# Nanobody design against a Eubacteriales Hpt domain

A phenylalanine on one of the target's helices stood out at this site, a large aromatic ring near a run of small alanines and a glutamate. The target was an Hpt domain-containing protein from Eubacteriales, possibly a single domain of it, and the binder was a 122-residue nanobody. All structures and binding effects described here were computed, and none was measured.

Target sequence: MLKFLEDKSCGLLRTSMAEKNYEEAFRAAHTIKGVCQNLRFTRLGKSSSRLSDALHHGWTPEADTLLEQVRADHLAVTAAIRTFQEECEGE

Starting nanobody: EVQLQASGGGLVQAGGSLRLSCAASGSLSNYNILAWYRQSPGKERELVAKSLGTLTRYADSVKGRFTISNDAAKNTVDLQMNSLKPEDTAVYYCNAGGIYPGPDGYESKSVWGQGTQVTVSS

Computed backbone of the complex, before any changes:
Amino acid sequence: MLKFLEDKSCGLLRTSMAEKNYEEAFRAAHTIKGVCQNLRFTRLGKSSSRLSDALHHGWTPEADTLLEQVRADHLAVTAAIRTFQEECEGE
Amino acid sequence: EVQLQASGGGLVQAGGSLRLSCAASGSLSNYNILAWYRQSPGKERELVAKSLGTLTRYADSVKGRFTISNDAAKNTVDLQMNSLKPEDTAVYYCNAGGIYPGPDGYESKSVWGQGTQVTVSS
């Protein structure tokens, strides 16, 4: 499981939303959704799917709230991965 | 709050197999680290296997013999134990862990199932 793929997409999502580049934001959210389906990160998969859907035809008022949900879920998965790796390193 | 119920323990001859199952009373989708631990008399509880999504890790003593898996349709996390040895005799516990963002940082949540006894005879 490679953290750098997840970091790239989440960083791109944040940047493109801040720049109001909603086509790039949609693609970034869609990529996160696909990674989560493959890795079975269910909660982040659902929140990124909702954001992807909300951005598919351009920005909607709910997009900012959905972005915060994706950011929170991505941070939680990142923290879980670090905990998972740290325990293994401590053996 | 989710409750976990472990089952599948019992008495088995060395070389045999057992499958432990941990049923959740609710969705496990809010828990990202799912694990099995075991504790033998006089010893500390030790990690047997853990998973994070599709990623799995095992204690060296069980590698190649035990397999952790989850079944979203049944809402369970299972431990398949093959080639059992008397040293595997222990009470086995399942655990579901969740790490969430909170107001002041990350919050962690951990739920333990009741133990199920596995006894491997020579």
């Amino acid at each position: 499981m490679l953290k750098f793929l997840e970091d790239k997409s989440c960083g791109l999502l944040r940047t493109s939303m801040a720049e109001k580049n909603y086509e790039e934001a949609f693609r970034a959210a869609h990529t996160i959704k696909g990674v989560c389906q493959n890795l079975r990160f269910t909660r982040l998969g659902k929140s990124s799917s909702r954001l992807s859907d909300a951005l598919h035809h351009g920005w909607t008022p709910e997009a900012d709230t959905l972005l915060e949900q994706v950011r929170a879920d991505h941070l939680a998965v990142t923290a879980a991965i670090r905990t998972f790796q740290e325990e293994c390193e401590g053996e | 709050e989710v409750q976990l119920q472990a089952s599948g323990g019992g008495l088995v001859q060395a070389g045999g197999s057992l499958r432990l199952s941990c049923a959740a009373s609710g969705s496990l989708s809010n828990y990202n680290i799912l694990a099995w631990y075991r504790q033998s008399p006089g010893k500390e509880r030790e990690l047997v296997a853990k998973s994070l999504g599709t990623l799995t890790r095992y204690a060296d003593s069980v590698k190649g013999r035990f397999t952790i898996s989850n079944d979203a349709a049944k809402n369970t996390v299972d431990l398949q134990m093959n080639s059992l040895k008397p040293e595997d005799t222990a009470v086995y516990y399942c655990n579901a862990g969740g790490i969430y963002p909170g107001p002041d940082g990350y919050e962690s949540k951990s739920v333990w199932g009741q133990g199920t006894q596995v006894t491997v005879s020579s």

Numbering runs sequentially along each chain, without an antibody scheme. At the start, the binder's I33, K50, L52, L55 and R57 surrounded that ring, target F84, while CDR3 lay against target R43 and the helix from A72 to A80. A script chose the binder mutations, and each round was compared with the reference, the best design up to that point.

## 1. I33->Q and L52->M

Mutating I33->Q in CDR1 and L52->M in CDR2 left predicted binding essentially unchanged, and neither was kept. The glutamine stayed against target F84, giving up packing on T83 but hydrogen bonding to the A80 backbone. The methionine covered the same hydrophobic patch as the leucine: target F41, A80, I81 and F84.

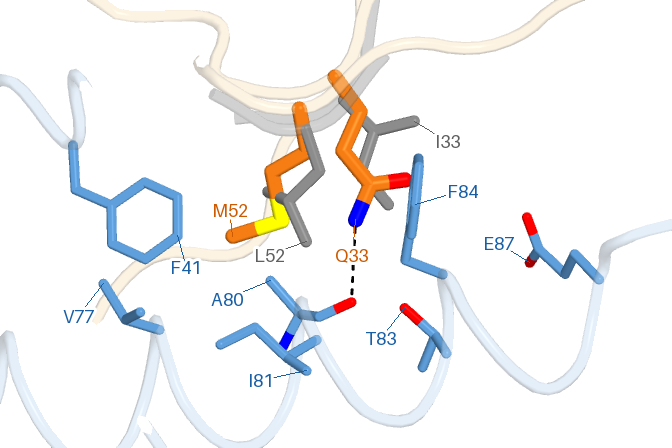
I33->Q and L52->M near target F41, A80, I81 and F84, with old side chains gray, new ones orange and target residues blue. The close-ups each come from a single predicted structure, whose polar contacts are dashed; the text follows the consensus of the predictions, so the two can differ.

## 2. Y100->E

Y100->E in CDR3 was predicted to be tolerated, without enough benefit to replace the reference. The tyrosine had packed against target R43, and the glutamate formed a salt bridge with it instead. One way of engaging the arginine apparently substituted for the other.

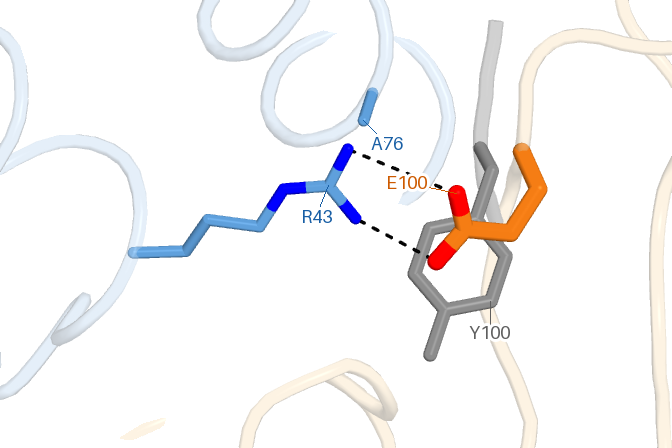
Y100->E beside target R43 and A76.

## 3. K50->E

The CDR2 mutation K50->E was computed to be highly unfavorable and was discarded. The lysine had packed on target F84 and E87, hydrogen bonded to the F84 backbone and formed a salt bridge with E87. The mutant could not be placed reliably on the target. Glutamate cannot donate that hydrogen bond and would probably repel E87.

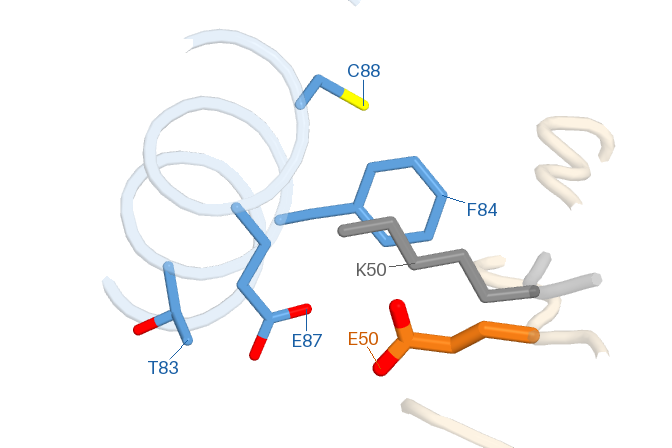
K50->E near target F84 and E87.

## 4. N30->Y and T56->M

With N30->Y in CDR1 and T56->M in CDR2, predicted affinity stayed about level, so the reference stood. The tyrosine packed against target R43, which the asparagine had only grazed. Binder position 56 remained at the fringe of target F84 with either side chain.

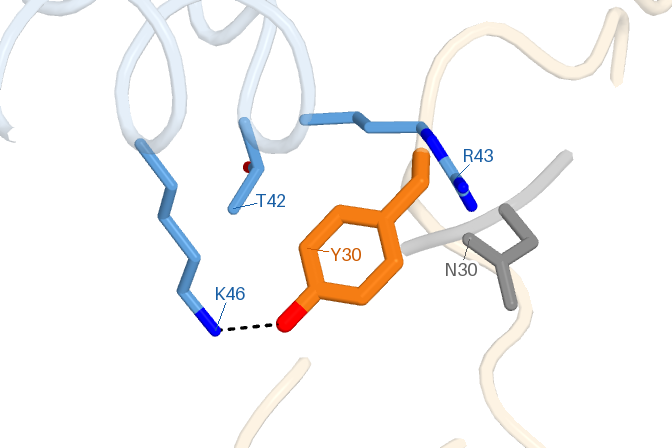
N30->Y near target T42, R43 and K46.

## 5. T54->I and I99->Y

Together, T54->I in CDR2 and I99->Y in CDR3 greatly improved predicted binding, and both entered the reference. Binder I54 preserved the threonine's packing on target L39 and R40 and its backbone hydrogen bond with L39. Binder Y99 extended the isoleucine's footprint on target A79 and A80 to A76 and T83, and hydrogen bonded to T83. Alanines leave a shallow surface on which a flat ring can lie, so the tyrosine was a plausible contributor, though neither mutation was tested alone.

Elsewhere, binder Y106 gained contact with target A76. The gain came despite the loss of binder S29 packing on T42, binder R57 packing on C88 and the salt bridge from binder K50 to E87.

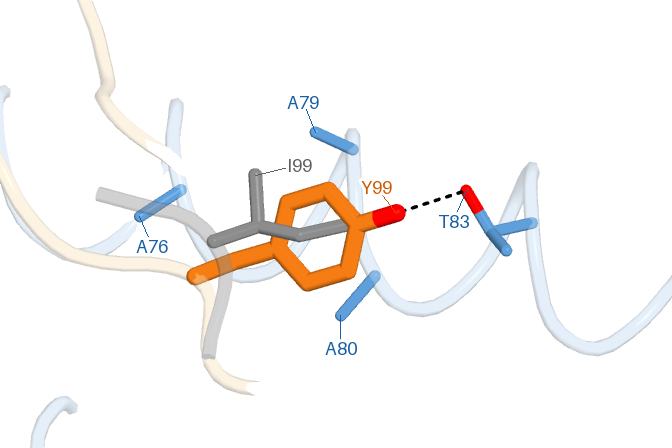
I99->Y along target A76, A79, A80 and T83.

## 6. G53->K and Y100->E

Combining G53->K in CDR2 with Y100->E was predicted to be severely damaging, and the pair was dropped. In the reference, binder G53 had lightly touched target L39, R40 and F41, and binder Y100 had brushed R43 and A76. The mutant gave no dependable binding pose. Since Y100->E had been tolerated in round 2, albeit in an earlier design, suspicion fell on the lysine, which would bring bulk and positive charge close to target R40.

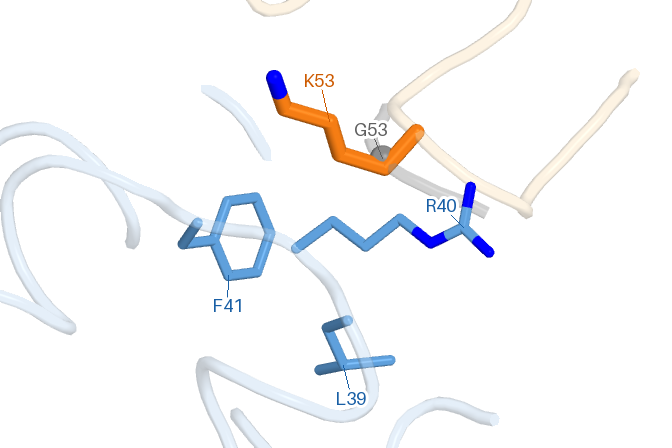
G53->K beside target L39, R40 and F41.

## 7. P101->I

Predicted affinity was lower with P101->I in CDR3, so the proline stayed. It had packed on target R43, A72 and D73, whereas the isoleucine reached only A72. Binder S29 regained target T42, but binder I33 lost A80 and T83, binder L55 lost L2, and binder K109 came near the like-charged R43. These scattered shifts suggested that the rigid proline helped set the loop's shape and the nanobody's seating.

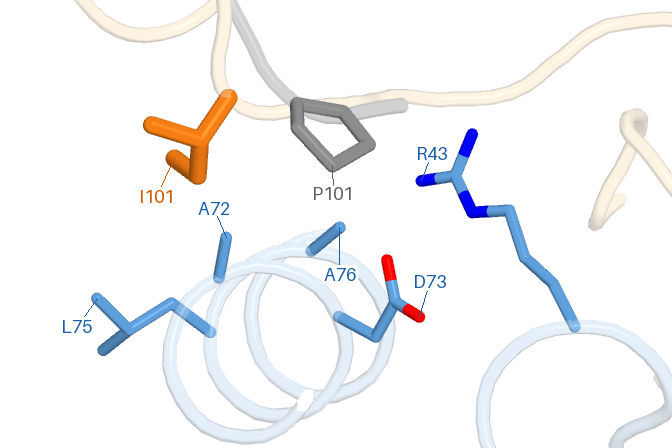
P101->I near target R43, A72 and D73.

## 8. L55->F

L55->F in CDR2 was predicted to boost binding and was carried forward. The leucine had touched target L2 and F84. The phenylalanine kept F84 and exchanged L2 for M1, L39 and F41, probably filling this hydrophobic, partly aromatic patch more completely. Binder S29 also packed on target T42 again.

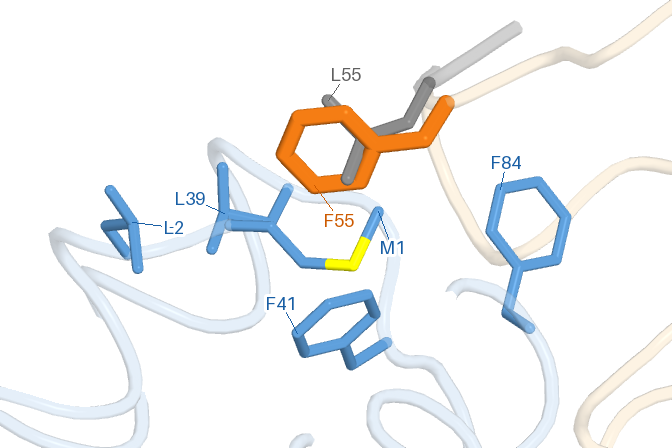
L55->F among target M1, L2, L39, F41 and F84.

## 9. I54->M

I54->M made no clear difference to predicted binding, and the isoleucine was retained. Both residues packed on target L39 and R40 and made the same backbone hydrogen bond with L39. That bond does not involve the side chain, which may explain the latitude here.

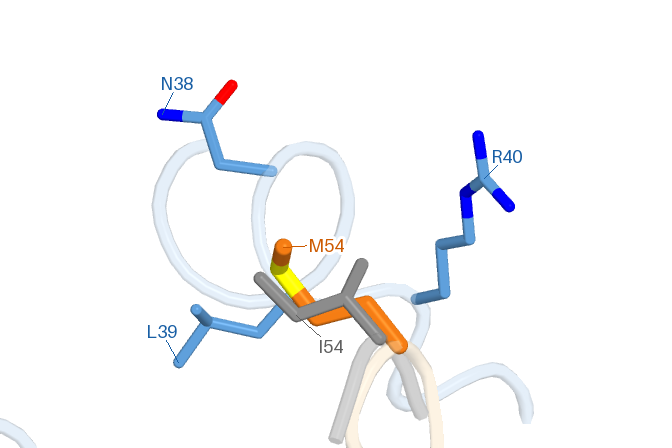
I54->M beside target N38, L39 and R40.

## 10. G53->R

G53->R reduced predicted binding and was not adopted. The arginine packed on target R40 and F41, which the glycine had only skimmed, but neighboring binder I54 lost its backbone bond with target L39, and binder S29 lost T42. As suspected for lysine in round 6, a long, positive side chain seemed to keep CDR2 from settling against the target.

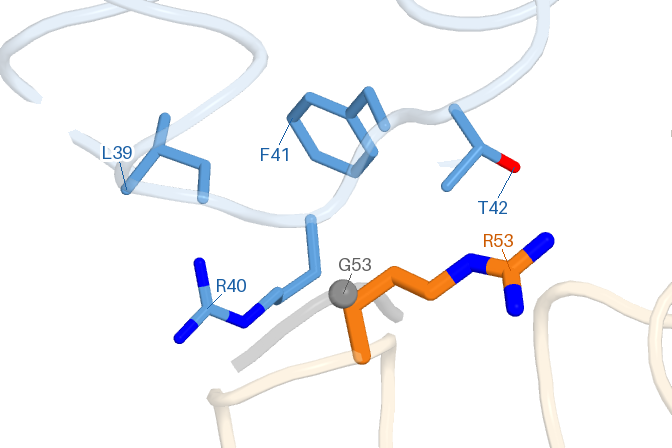
G53->R near target L39, R40, F41 and T42.

## 11. G98->A

G98->A in CDR3 was computed to be favorable and became part of the reference. The glycine had made no consistent target contact, and the alanine only grazed R43, too little to explain the result. Alanine restricts the backbone more than glycine does, so it may have steadied the loop next to binder Y99.

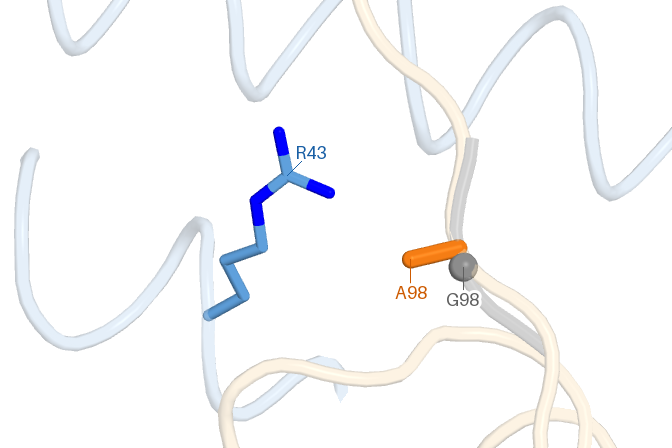
G98->A near target R43.

## 12. F55->L

The reversion F55->L was predicted to diminish binding, and the phenylalanine remained. The leucine returned to target L2 and F84, leaving M1, L39 and F41. Binder R57 gained a hydrogen bond to the target Q85 backbone, and binder Y106 picked up A76. However, the reference's hydrogen bonds from binder S29 to target R43 and K46, and from the binder Y99 backbone to R43, disappeared. The result agreed with round 8 in favoring the ring.

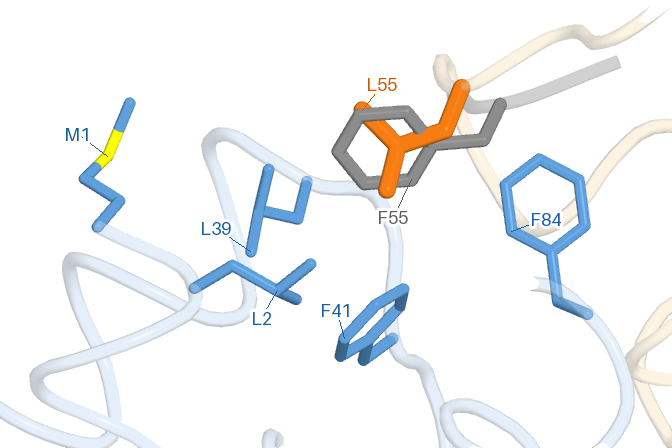
F55->L among target M1, L2, L39, F41 and F84.

## 13. E107->R

Predicted binding was practically unchanged by E107->R in CDR3, which was not kept. Neither side chain made lasting contact with the target, probably the reason a charge reversal mattered so little here compared with binder position 50.

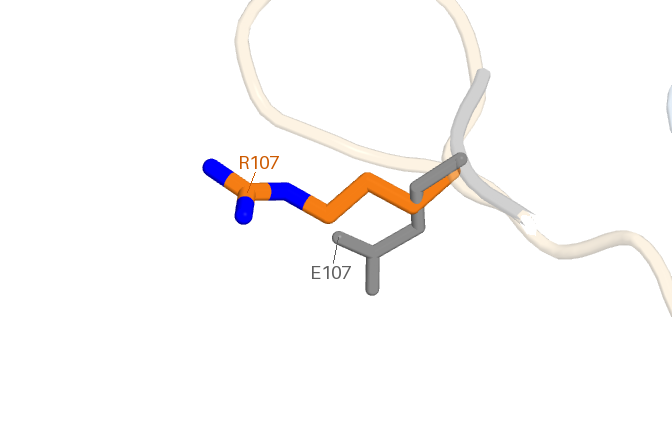
E107->R, with no target residue close enough to be drawn.

## 14. Y100->T

For Y100->T, predicted affinity was lower, and the tyrosine was retained. The threonine scarcely reached target R43, against which the ring had packed, and a new hydrogen bond from the binder N30 backbone to R43 did not compensate. Threonine offered neither the tyrosine's broad face nor the negative charge of the glutamate in round 2, a likely reason for the loss.

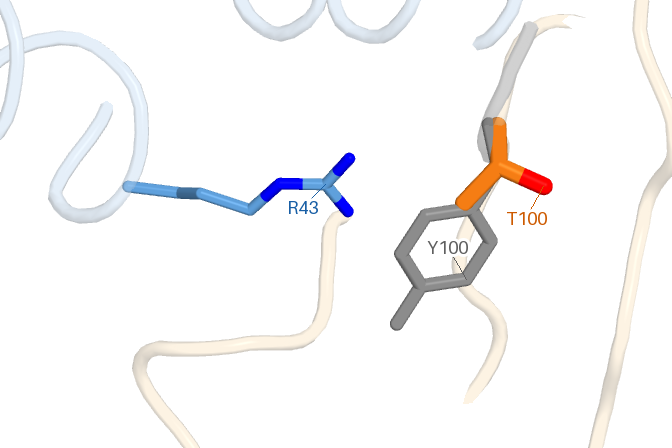
Y100->T beside target R43.

## 15. L52->I and Y100->L

L52->I with Y100->L sharply reduced predicted binding, and both were discarded. Binder I52 still packed on target F41, A80, I81 and F84, and binder L100 on R43. Elsewhere, binder S29 lost its hydrogen bonds with R43 and K46 and binder I33 lost A80, while binder N30 gained a hydrogen bond to R43 and binder Y106 touched A76. Isoleucine's different branching or the missing aromatic ring could have disturbed the fit, but the two effects could not be separated.

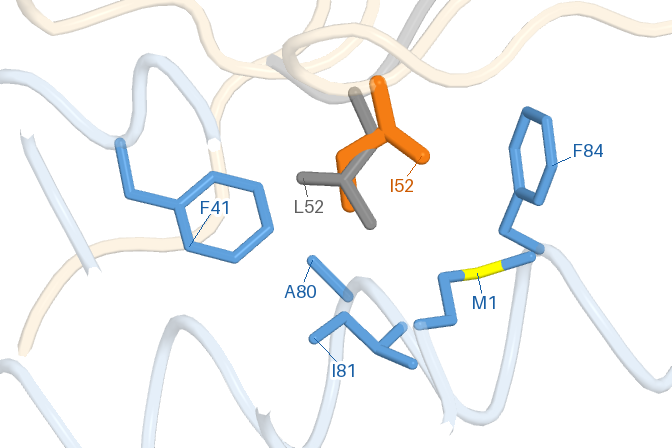
L52->I near target F41, A80, I81 and F84.

## 16. N30->Q

N30->Q was predicted to be tolerated but brought no clear gain, leaving the reference in place. Like the asparagine, the glutamine only brushed target R43. Binder S29 lost its backbone hydrogen bond with R43 at little apparent cost.

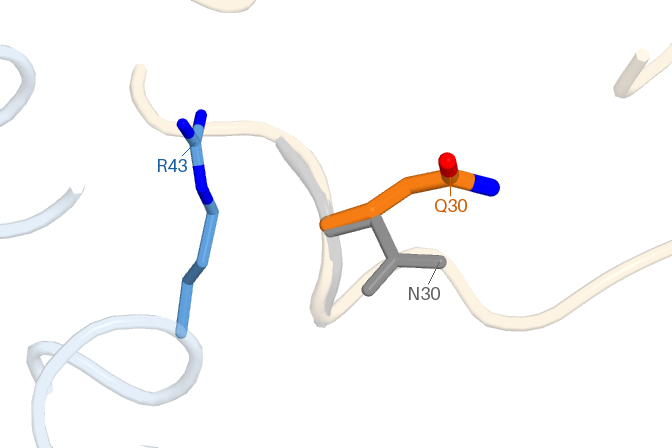
N30->Q near target R43.

## The final design

The best design was the reference from round 11, carrying T54->I, L55->F, G98->A and I99->Y. Its predicted binding was greatly improved over the start, and its interface was modelled with confidence, including the salt bridge from binder K50 to target E87.

Final nanobody: EVQLQASGGGLVQAGGSLRLSCAASGSLSNYNILAWYRQSPGKERELVAKSLGIFTRYADSVKGRFTISNDAAKNTVDLQMNSLKPEDTAVYYCNAGAYYPGPDGYESKSVWGQGTQVTVSS

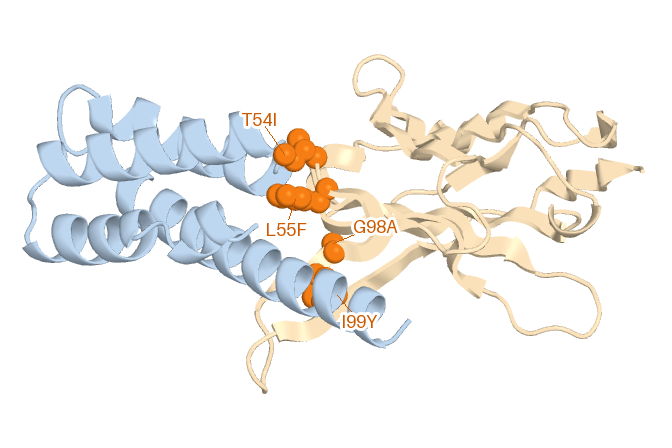
The final complex, with the target pale blue, the binder pale orange and side chains that differ from the start as orange spheres.

## What the predictions favored

The predictions favored hydrophobic coverage around target F41 and F84, with leucine at binder position 52 and phenylalanine at 55. Next to this patch, they favored lysine at binder 50, facing target E87 and the F84 backbone. Binder 54 accepted isoleucine or methionine, with its backbone bonded to target L39, while 53 did best as glycine.

In CDR3, the preferred arrangement had alanine at 98, proline at 101 and tyrosine at 99, lying across target A76, A79, A80 and T83, although that tyrosine was introduced only together with I54. Target R43 was suited by tyrosine at binder 100, or by glutamate in the starting design. Binder positions 30, 56 and 107 appeared permissive.

The changes to avoid, by these predictions, were a negative charge at binder 50, a long positive side chain at 53, leucine at 55, threonine at 100, isoleucine at 101, and isoleucine at 52 combined with leucine at 100.